# Fitting a nanobody to an FHA domain

An asparagine sits in a loop of the target, flanked by an isoleucine and a glycine, with a side-chain amide that can both donate and accept hydrogen bonds. It belongs to an FHA domain-containing protein from Pseudomonadota, and the binder modelled against it is a 126-residue nanobody.

Target sequence: MIKLKHIINGAVVSEIAMTEGDFSIGRNHGNSLQLSGGDVSGKHAVLEVVPNSFLPEQLEITIRDLESTNGTYVNNLLVKEKQIEHGDVIRICSYVYRVFDDQSNVGTQTAYFPQ

Starting nanobody: QVQLQESGGGLVQAGGSLRLSCAASGNISSFFSVGWYRQAPGKERELVASIPLGDGTVYADSVKGRFTISRDNAKNTVYLQMNSLKPEDTAVYYCAAEVDLSGSGYYNYDSIKNYWGQGTQVTVSS

The predicted pose of the binder on its target:
């Protein structure tokens, strides 16, 4: 299962499970993930989720920027298109999502609010 | 250093309203995000509402339609208007901010600092 984990103040505040198909992101109501804010383009980016060609039960995700005004970032780098992997950080304006793939053998960490 | 001070908590009857305020010592128009969290007894702290940089808003599903976050940049103050309050809204409410003190431009995960207020109690009686 691949999830996008929304991060604010160093904590996971929500999660979205990825399923096969196109997952659009933007300000307009027709997007799969609607983000508010005038700095977000109406159709900002899309996650293309497809089966792996050799292991079809596994999913591969590619993010594509849809010529957004303010860009799409992966690991602090502006991208037009990039294959997404476990641990990657996607940023659209001030919205930050960490990619989590539970098929990864990476230890889990609970979100922590600093005291 | 950024300091956040909450006010406006108290006791209110179910169905009532409260307005929380968070005064900031920094320029809130430059914060990457500013918002409200809450923690009820025996539960984890959860997001209530946040304003990312720009004019967007993020709300927890449990408060959508009842709570409204806003800010007044001239007063360096963030507000949470809480309407149609329910006993399950009883919690300590915390103001929080994400601040990029490095001046490195847009969001930089390594340079963002998180600041928290002391909290204000909201108690909703049935």
């Amino acid at each position: 299962m691949i999830k996008l984990k929304h991060i604010i103040n160093g904590a996971v505040v929500s999660e979205i499970a990825m399923t096969e198909g196109d997952f659009s992101i933007g300000r307009n109501h027709g997007n799969s993930l609607q983000l508010s804010g005038g700095d977000v383009s109406g159709k900002h980016a899309v996650l293309e989720v497809v089966p792996n060609s050799f292991l079809p039960e596994q999913l591969e995700i590619t993010i594509r920027d849809l010529e957004s005004t303010n860009g799409t970032y992966v690991n602090n780098l502006l991208v037009k298109e990039k294959q997404i992997e476990h641990g990657d950080v996607i940023r659209i304006c001030s919205y930050v999502y960490r990619v989590f793939d539970d098929q990864s053998n990476v230890g889990t960490q609970t979100a922590y609010f600093p005291q | 250093q950024v300091q956040l001070q909450e006010s406006g908590g108290g006791l209110v009857q179910a169905g009532g309203s409260l307005r929380l305020s968070c005064a900031a010592s920094g320029n809130i128009s430059s914060f990457f995000s500013v918002g409200w969290y809450r923690q009820a007894p025996g539960k984890e702290r959860e997001l209530v509402a946040s304003i990312p940089l720009g004019d967007g808003t993020v709300y927890a599903d449990s408060v959508k339609g009842r709570f409204t976050i806003s800010r007044d940049n001239a007063k360096n103050t963030v507000y949470l208007q809480m309407n149609s309050l329910k006993p399950e809204d009883t919690a300590v409410y915390y103001c929080a901010a994400e601040v990029d003190l490095s001046g490195s431009g847009y969001y930089n995960y390594d340079s963002i600092k998180n600041y928290w207020g002391q909290g204000t109690q909201v108690t909703v009686s049935s």

Numbering is sequential along each chain rather than by an antibody scheme. The asparagine is target N9, and the nanobody meets it with framework residues and its CDR3 loop, while CDR2 lies along target Y95 and the S36 to D39 loop.

Every structure, gain and loss here is a computational estimate, not a measurement. Each trial makes one substitution in the baseline, the best design so far, and only improvements are carried forward.

## Trial 1: N114→I

Binder N114, in CDR3, rests against target N9 and hydrogen bonds to it. Replacing it with isoleucine is expected to hurt. The variant has no reliable placement on the target, plausibly because a hydrocarbon side chain cannot supply that bond.

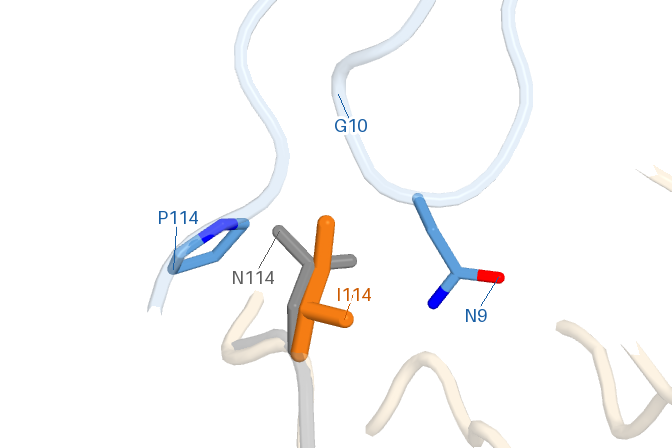
N114→I laid onto the baseline pose, with the old side chain gray, the new one orange and target N9, G10 and P114 blue. Only one of the repeated predictions is pictured each time, with dashes for its possible hydrogen bonds; the description keeps to bonds found in a majority of the models.

## Trial 2: N114→R

Arginine puts a long, charged hydrogen-bond donor in place of the same amide beside target N9. The modelled interface deteriorates, and the pose is uncertain. Arginine probably reaches too far to reproduce asparagine's geometry.

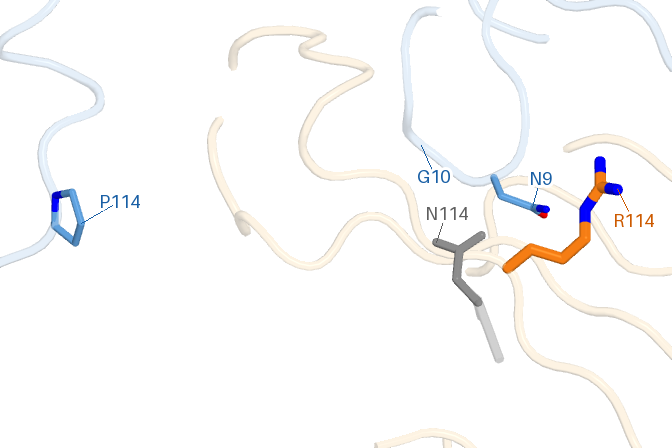
N114→R beside target N9, G10 and P114.

## Trial 3: L53→K

In CDR2, L53 only grazes target D39 and S94. With lysine here the nanobody is more likely to bind, by the model, and K53 enters the baseline. Its backbone hydrogen bonds to target S94. Lysine may suit these polar surroundings better than leucine, although no salt bridge to D39 appears.

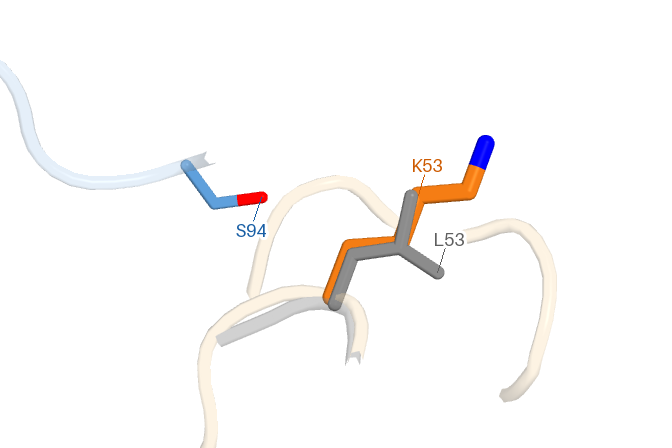
L53→K with target S94.

## Trial 4: N114→G

Glycine removes the side chain that binder N114 presents to target N9. This is expected to hurt badly, and no dependable pose emerges. Losing the hydrogen bond and packing, while loosening CDR3, is the likely cost.

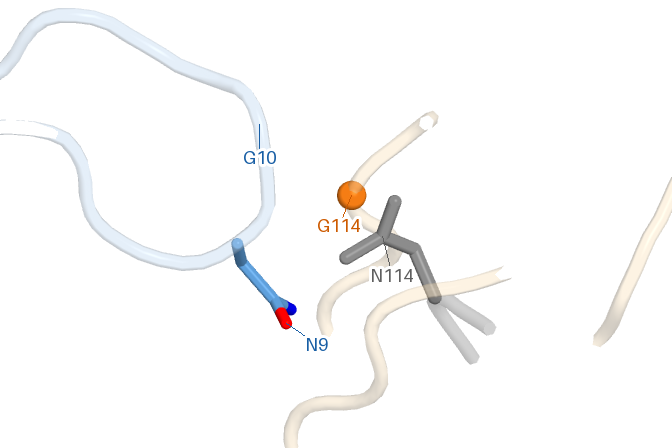
N114→G near target N9 and G10.

## Trial 5: F32→L

F32, in CDR1, lies against target R91, S94 and V96 in the baseline. With leucine, the modelled interface deteriorates sharply. The new contacts cannot be assigned, but a smaller, branched hydrophobe may fail to cover the surface that a flat ring spans.

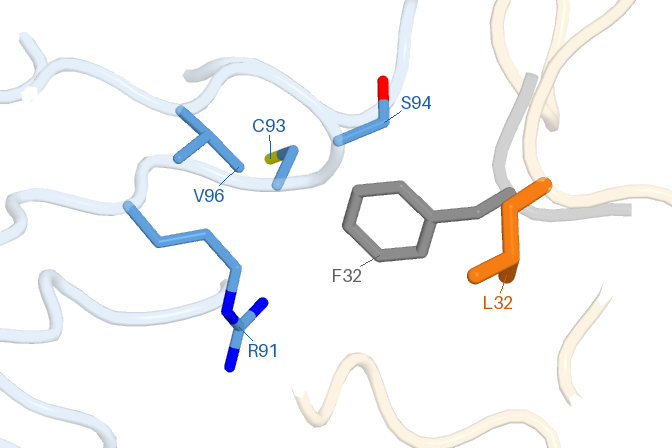
F32→L among target R91, C93, S94 and V96.

## Trial 6: A97→G

CDR3 residue A97 hydrogen bonds to target N9 through its backbone. Glycine makes binding far less likely, by the model, and leaves the pose unresolved. Since glycine keeps the bonding atoms, alanine's methyl may matter by steadying the base of the loop.

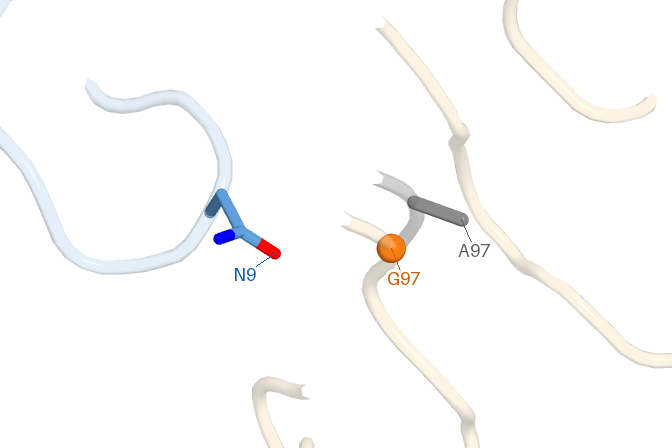
A97→G next to target N9.

## Trial 7: N114→H

Histidine offers a ring with donor and acceptor nitrogens where binder N114 bonds to target N9. The substitution is expected to hurt greatly. The complex cannot be placed with confidence, which suggests that polarity is insufficient without the amide's size and shape.

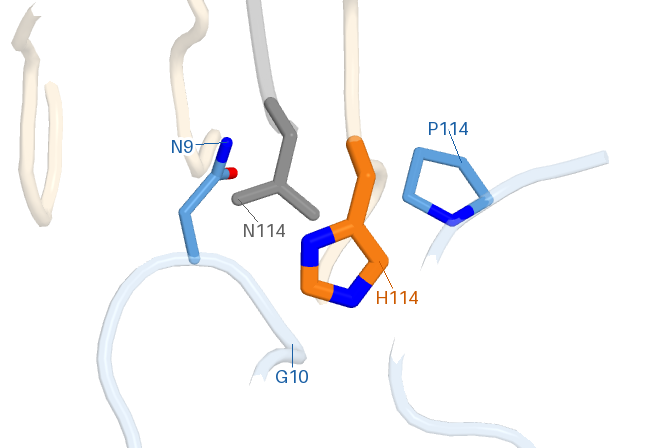
N114→H with target N9, G10 and P114.

## Trial 8: F32→N

A small polar amide replaces the CDR1 ring that covers target R91, S94 and V96. By the model, this variant is much less likely to bind. It finds no convincing pose, probably because asparagine gives up both the ring's area and its nonpolar character.

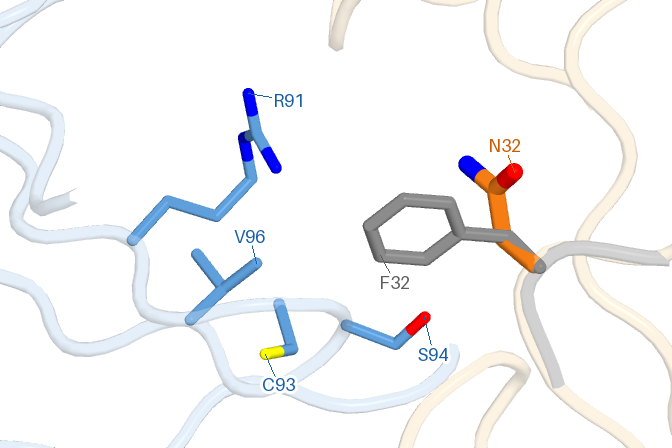
F32→N overlaid on the baseline pose, with target R91, C93, S94 and V96.

## Trial 9: D55→T

D55, in CDR2, touches target G37 and hydrogen bonds to the G38 backbone, but sits near D39, another negative charge. Neutral threonine is expected to hurt severely. No clear pose results, so removing the repulsion is not enough. Threonine's branch may fit poorly so close to the target loop.

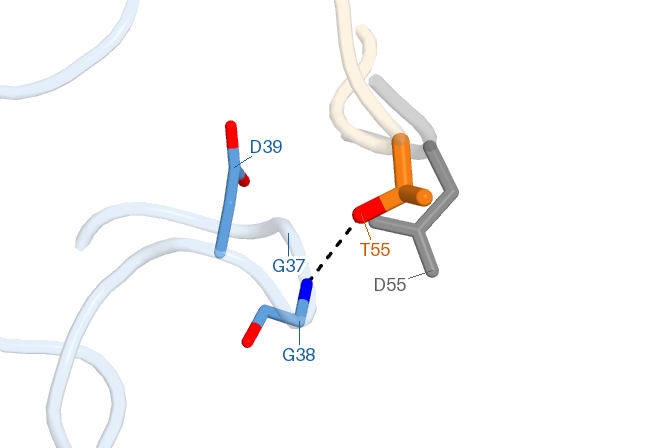
D55→T beside target G37, G38 and D39.

## Trial 10: N114→L

Leucine roughly matches the outline of binder N114, the partner of target N9, but is nonpolar. The modelled interface deteriorates markedly, with no trustworthy arrangement of the chains. Shape alone apparently cannot replace the hydrogen bond.

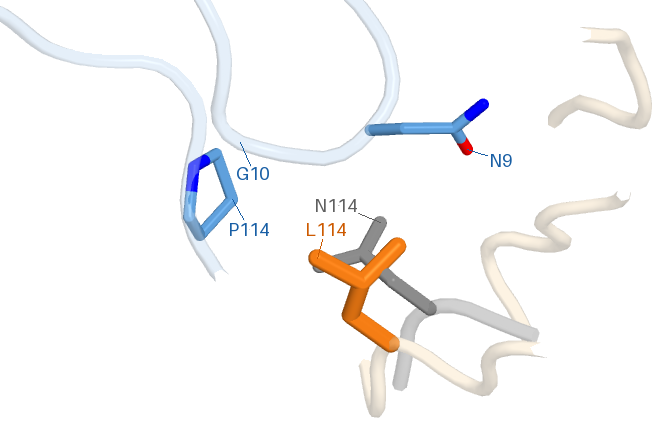
N114→L near target N9, G10 and P114.

## Trial 11: E98→Y

E98, in CDR3, leans on target I8 and N9 and hydrogen bonds to the N9 backbone. Tyrosine leaves the nanobody far less likely to bind, by the model. Its placement is uncertain, but a bulky, rigid ring may be unable to follow the loop as glutamate does.

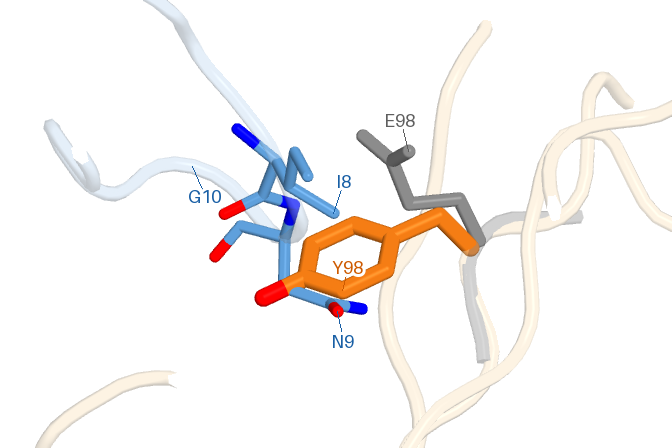
E98→Y superimposed on the baseline pose, with target I8, N9 and G10.

## Trial 12: S50→F

CDR2 residue S50 just brushes target I8, and phenylalanine brings a large hydrophobic ring to that spot. The change is expected to hurt a great deal. No reliable complex emerges, perhaps because the space beside I8 is too small for a ring.

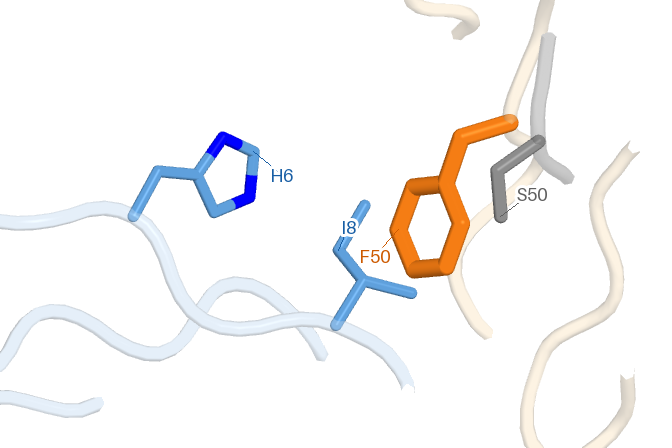
S50→F laid onto the baseline pose, with target H6 and I8.

## Trial 13: K53→R

Binder K53 bonds to target S94 through its backbone, and arginine preserves its positive charge. The modelled interface deteriorates, so lysine stays. R53 makes the same backbone bond, and the contacts do not explain the difference.

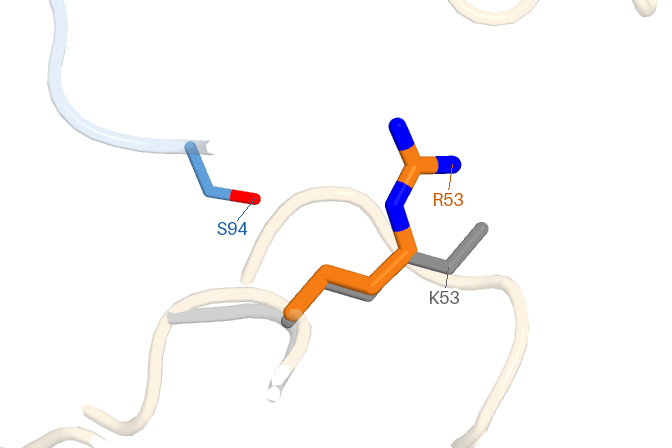
K53→R next to target S94.

## Trial 14: D55→K

Lysine reverses the charge of binder D55, which contacts target G37 and G38 near the acidic D39. By the model, binding becomes much less likely. The pose is undetermined, and the difficulty of housing a long side chain may outweigh any attraction to D39.

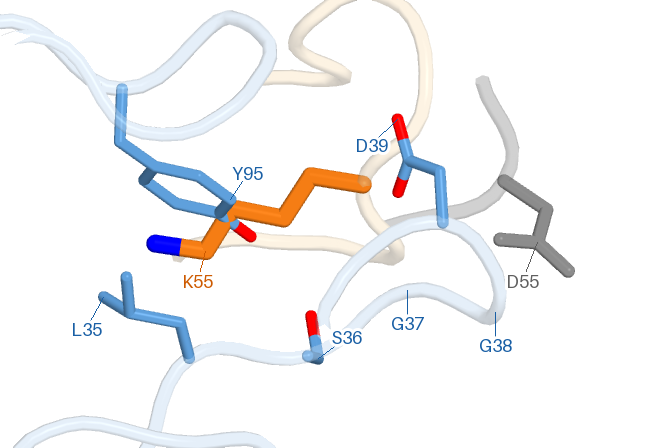
D55→K among target L35, S36, G37, G38, D39 and Y95.

## Trial 15: D55→G

Glycine deletes the binder carboxylate near target D39, at the position that bonds to the G38 backbone. This is expected to help, and G55 joins K53 in the baseline. The hydrogen bond is gone, leaving only a faint touch on target G37. Threonine and lysine also remove the negative charge, so glycine's advantage probably involves its small size or backbone freedom.

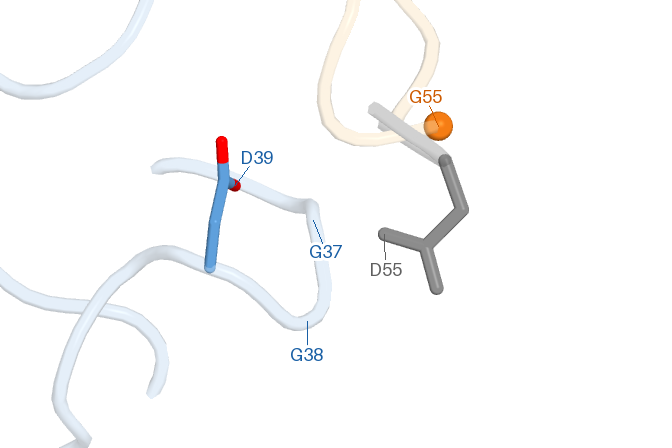
D55→G with target G37, G38 and D39.

## Trial 16: S33→T

S33, in CDR1, makes marginal contact with target I8 and N9. Adding a methyl group to give threonine is expected to hurt.

The T33 backbone bonds to target N9, while binder S50, P52 and A96 gain contact with target I8, S94 and N9, respectively. However, binder A97 loses its bond to N9, and binder P52 and V58 leave target Y95 and H6. The interface seems to shift, giving up more than it gains.

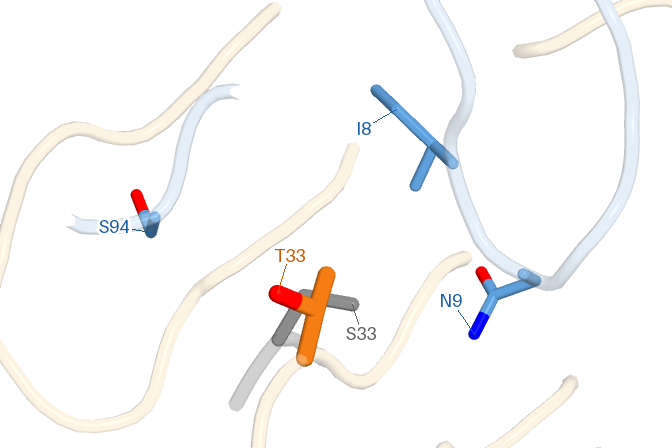
S33→T near target I8, N9 and S94.

## Trial 17: E98→N

Asparagine shortens and neutralizes the CDR3 residue that touches target I8 and bonds to the N9 backbone. The modelled interface deteriorates steeply, leaving no credible pose. The contact may need glutamate's reach, its carboxylate or both.

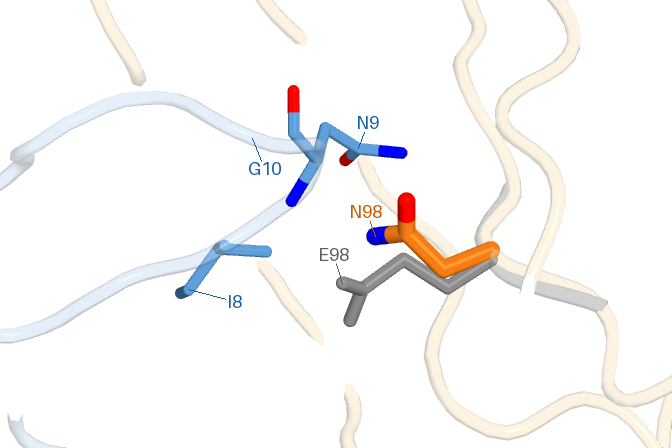
E98→N overlaid on the baseline pose, with target I8, N9 and G10.

## Trial 18: P52→L

P52, in CDR2, sits against target Y95. With leucine, the nanobody is far more likely to bind, by the model, and the substitution is kept. L52 contacts both target Y95 and S94, and binder V58 now reaches target I8. Leucine's extra reach, or release from proline's backbone constraint, may let CDR2 settle more closely.

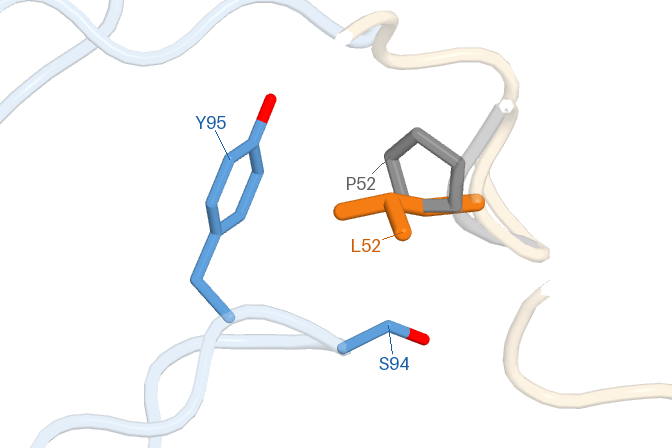
P52→L beside target S94 and Y95.

## The design with P52→L, L53→K and D55→G

The best design carries these three CDR2 substitutions. Its interface is confidently predicted, and by the model it is far more likely to bind than the starting nanobody.

Final sequence: QVQLQESGGGLVQAGGSLRLSCAASGNISSFFSVGWYRQAPGKERELVASILKGGGTVYADSVKGRFTISRDNAKNTVYLQMNSLKPEDTAVYYCAAEVDLSGSGYYNYDSIKNYWGQGTQVTVSS

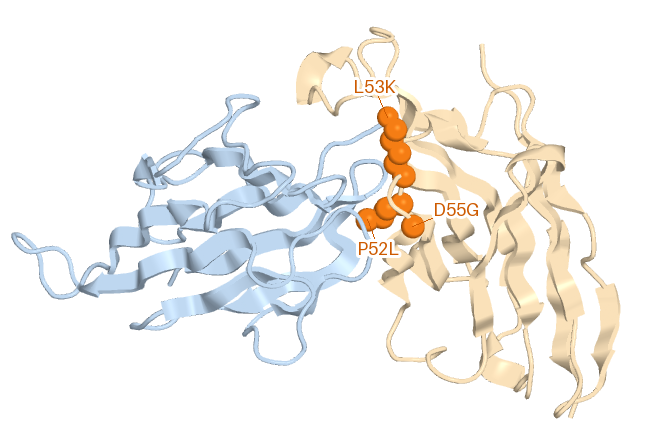
The whole final complex, with the target pale blue, the binder pale orange and P52→L, L53→K and D55→G as orange spheres.

## What this target wants from a binder

The predictions favor a closely fitted polar network around target I8 and N9, supplied by binder Y37, E98, N114 and the backbone of A97. Asparagine at 114, glutamate at 98 and alanine at 97 outperform every alternative tried. Nearby, the model prefers serine at binder positions 33 and 50 to the larger residues tested.

Nonpolar packing is favored around target S94 and Y95, with an aromatic ring at binder position 32 and leucine at 52. Along the rest of CDR2, lysine is preferred at 53, and glycine at 55, facing target G37. Binder L47, V58 and Y107 add packing, while T57 and N108 bond to target S36 and N76, although these positions, like Y37, remain untested.

The changes to avoid, by the model, are those that disturb the partners of target N9, remove the ring of binder F32, or put a branched or long side chain against the target's G37 to D39 stretch, even when its charge looks complementary.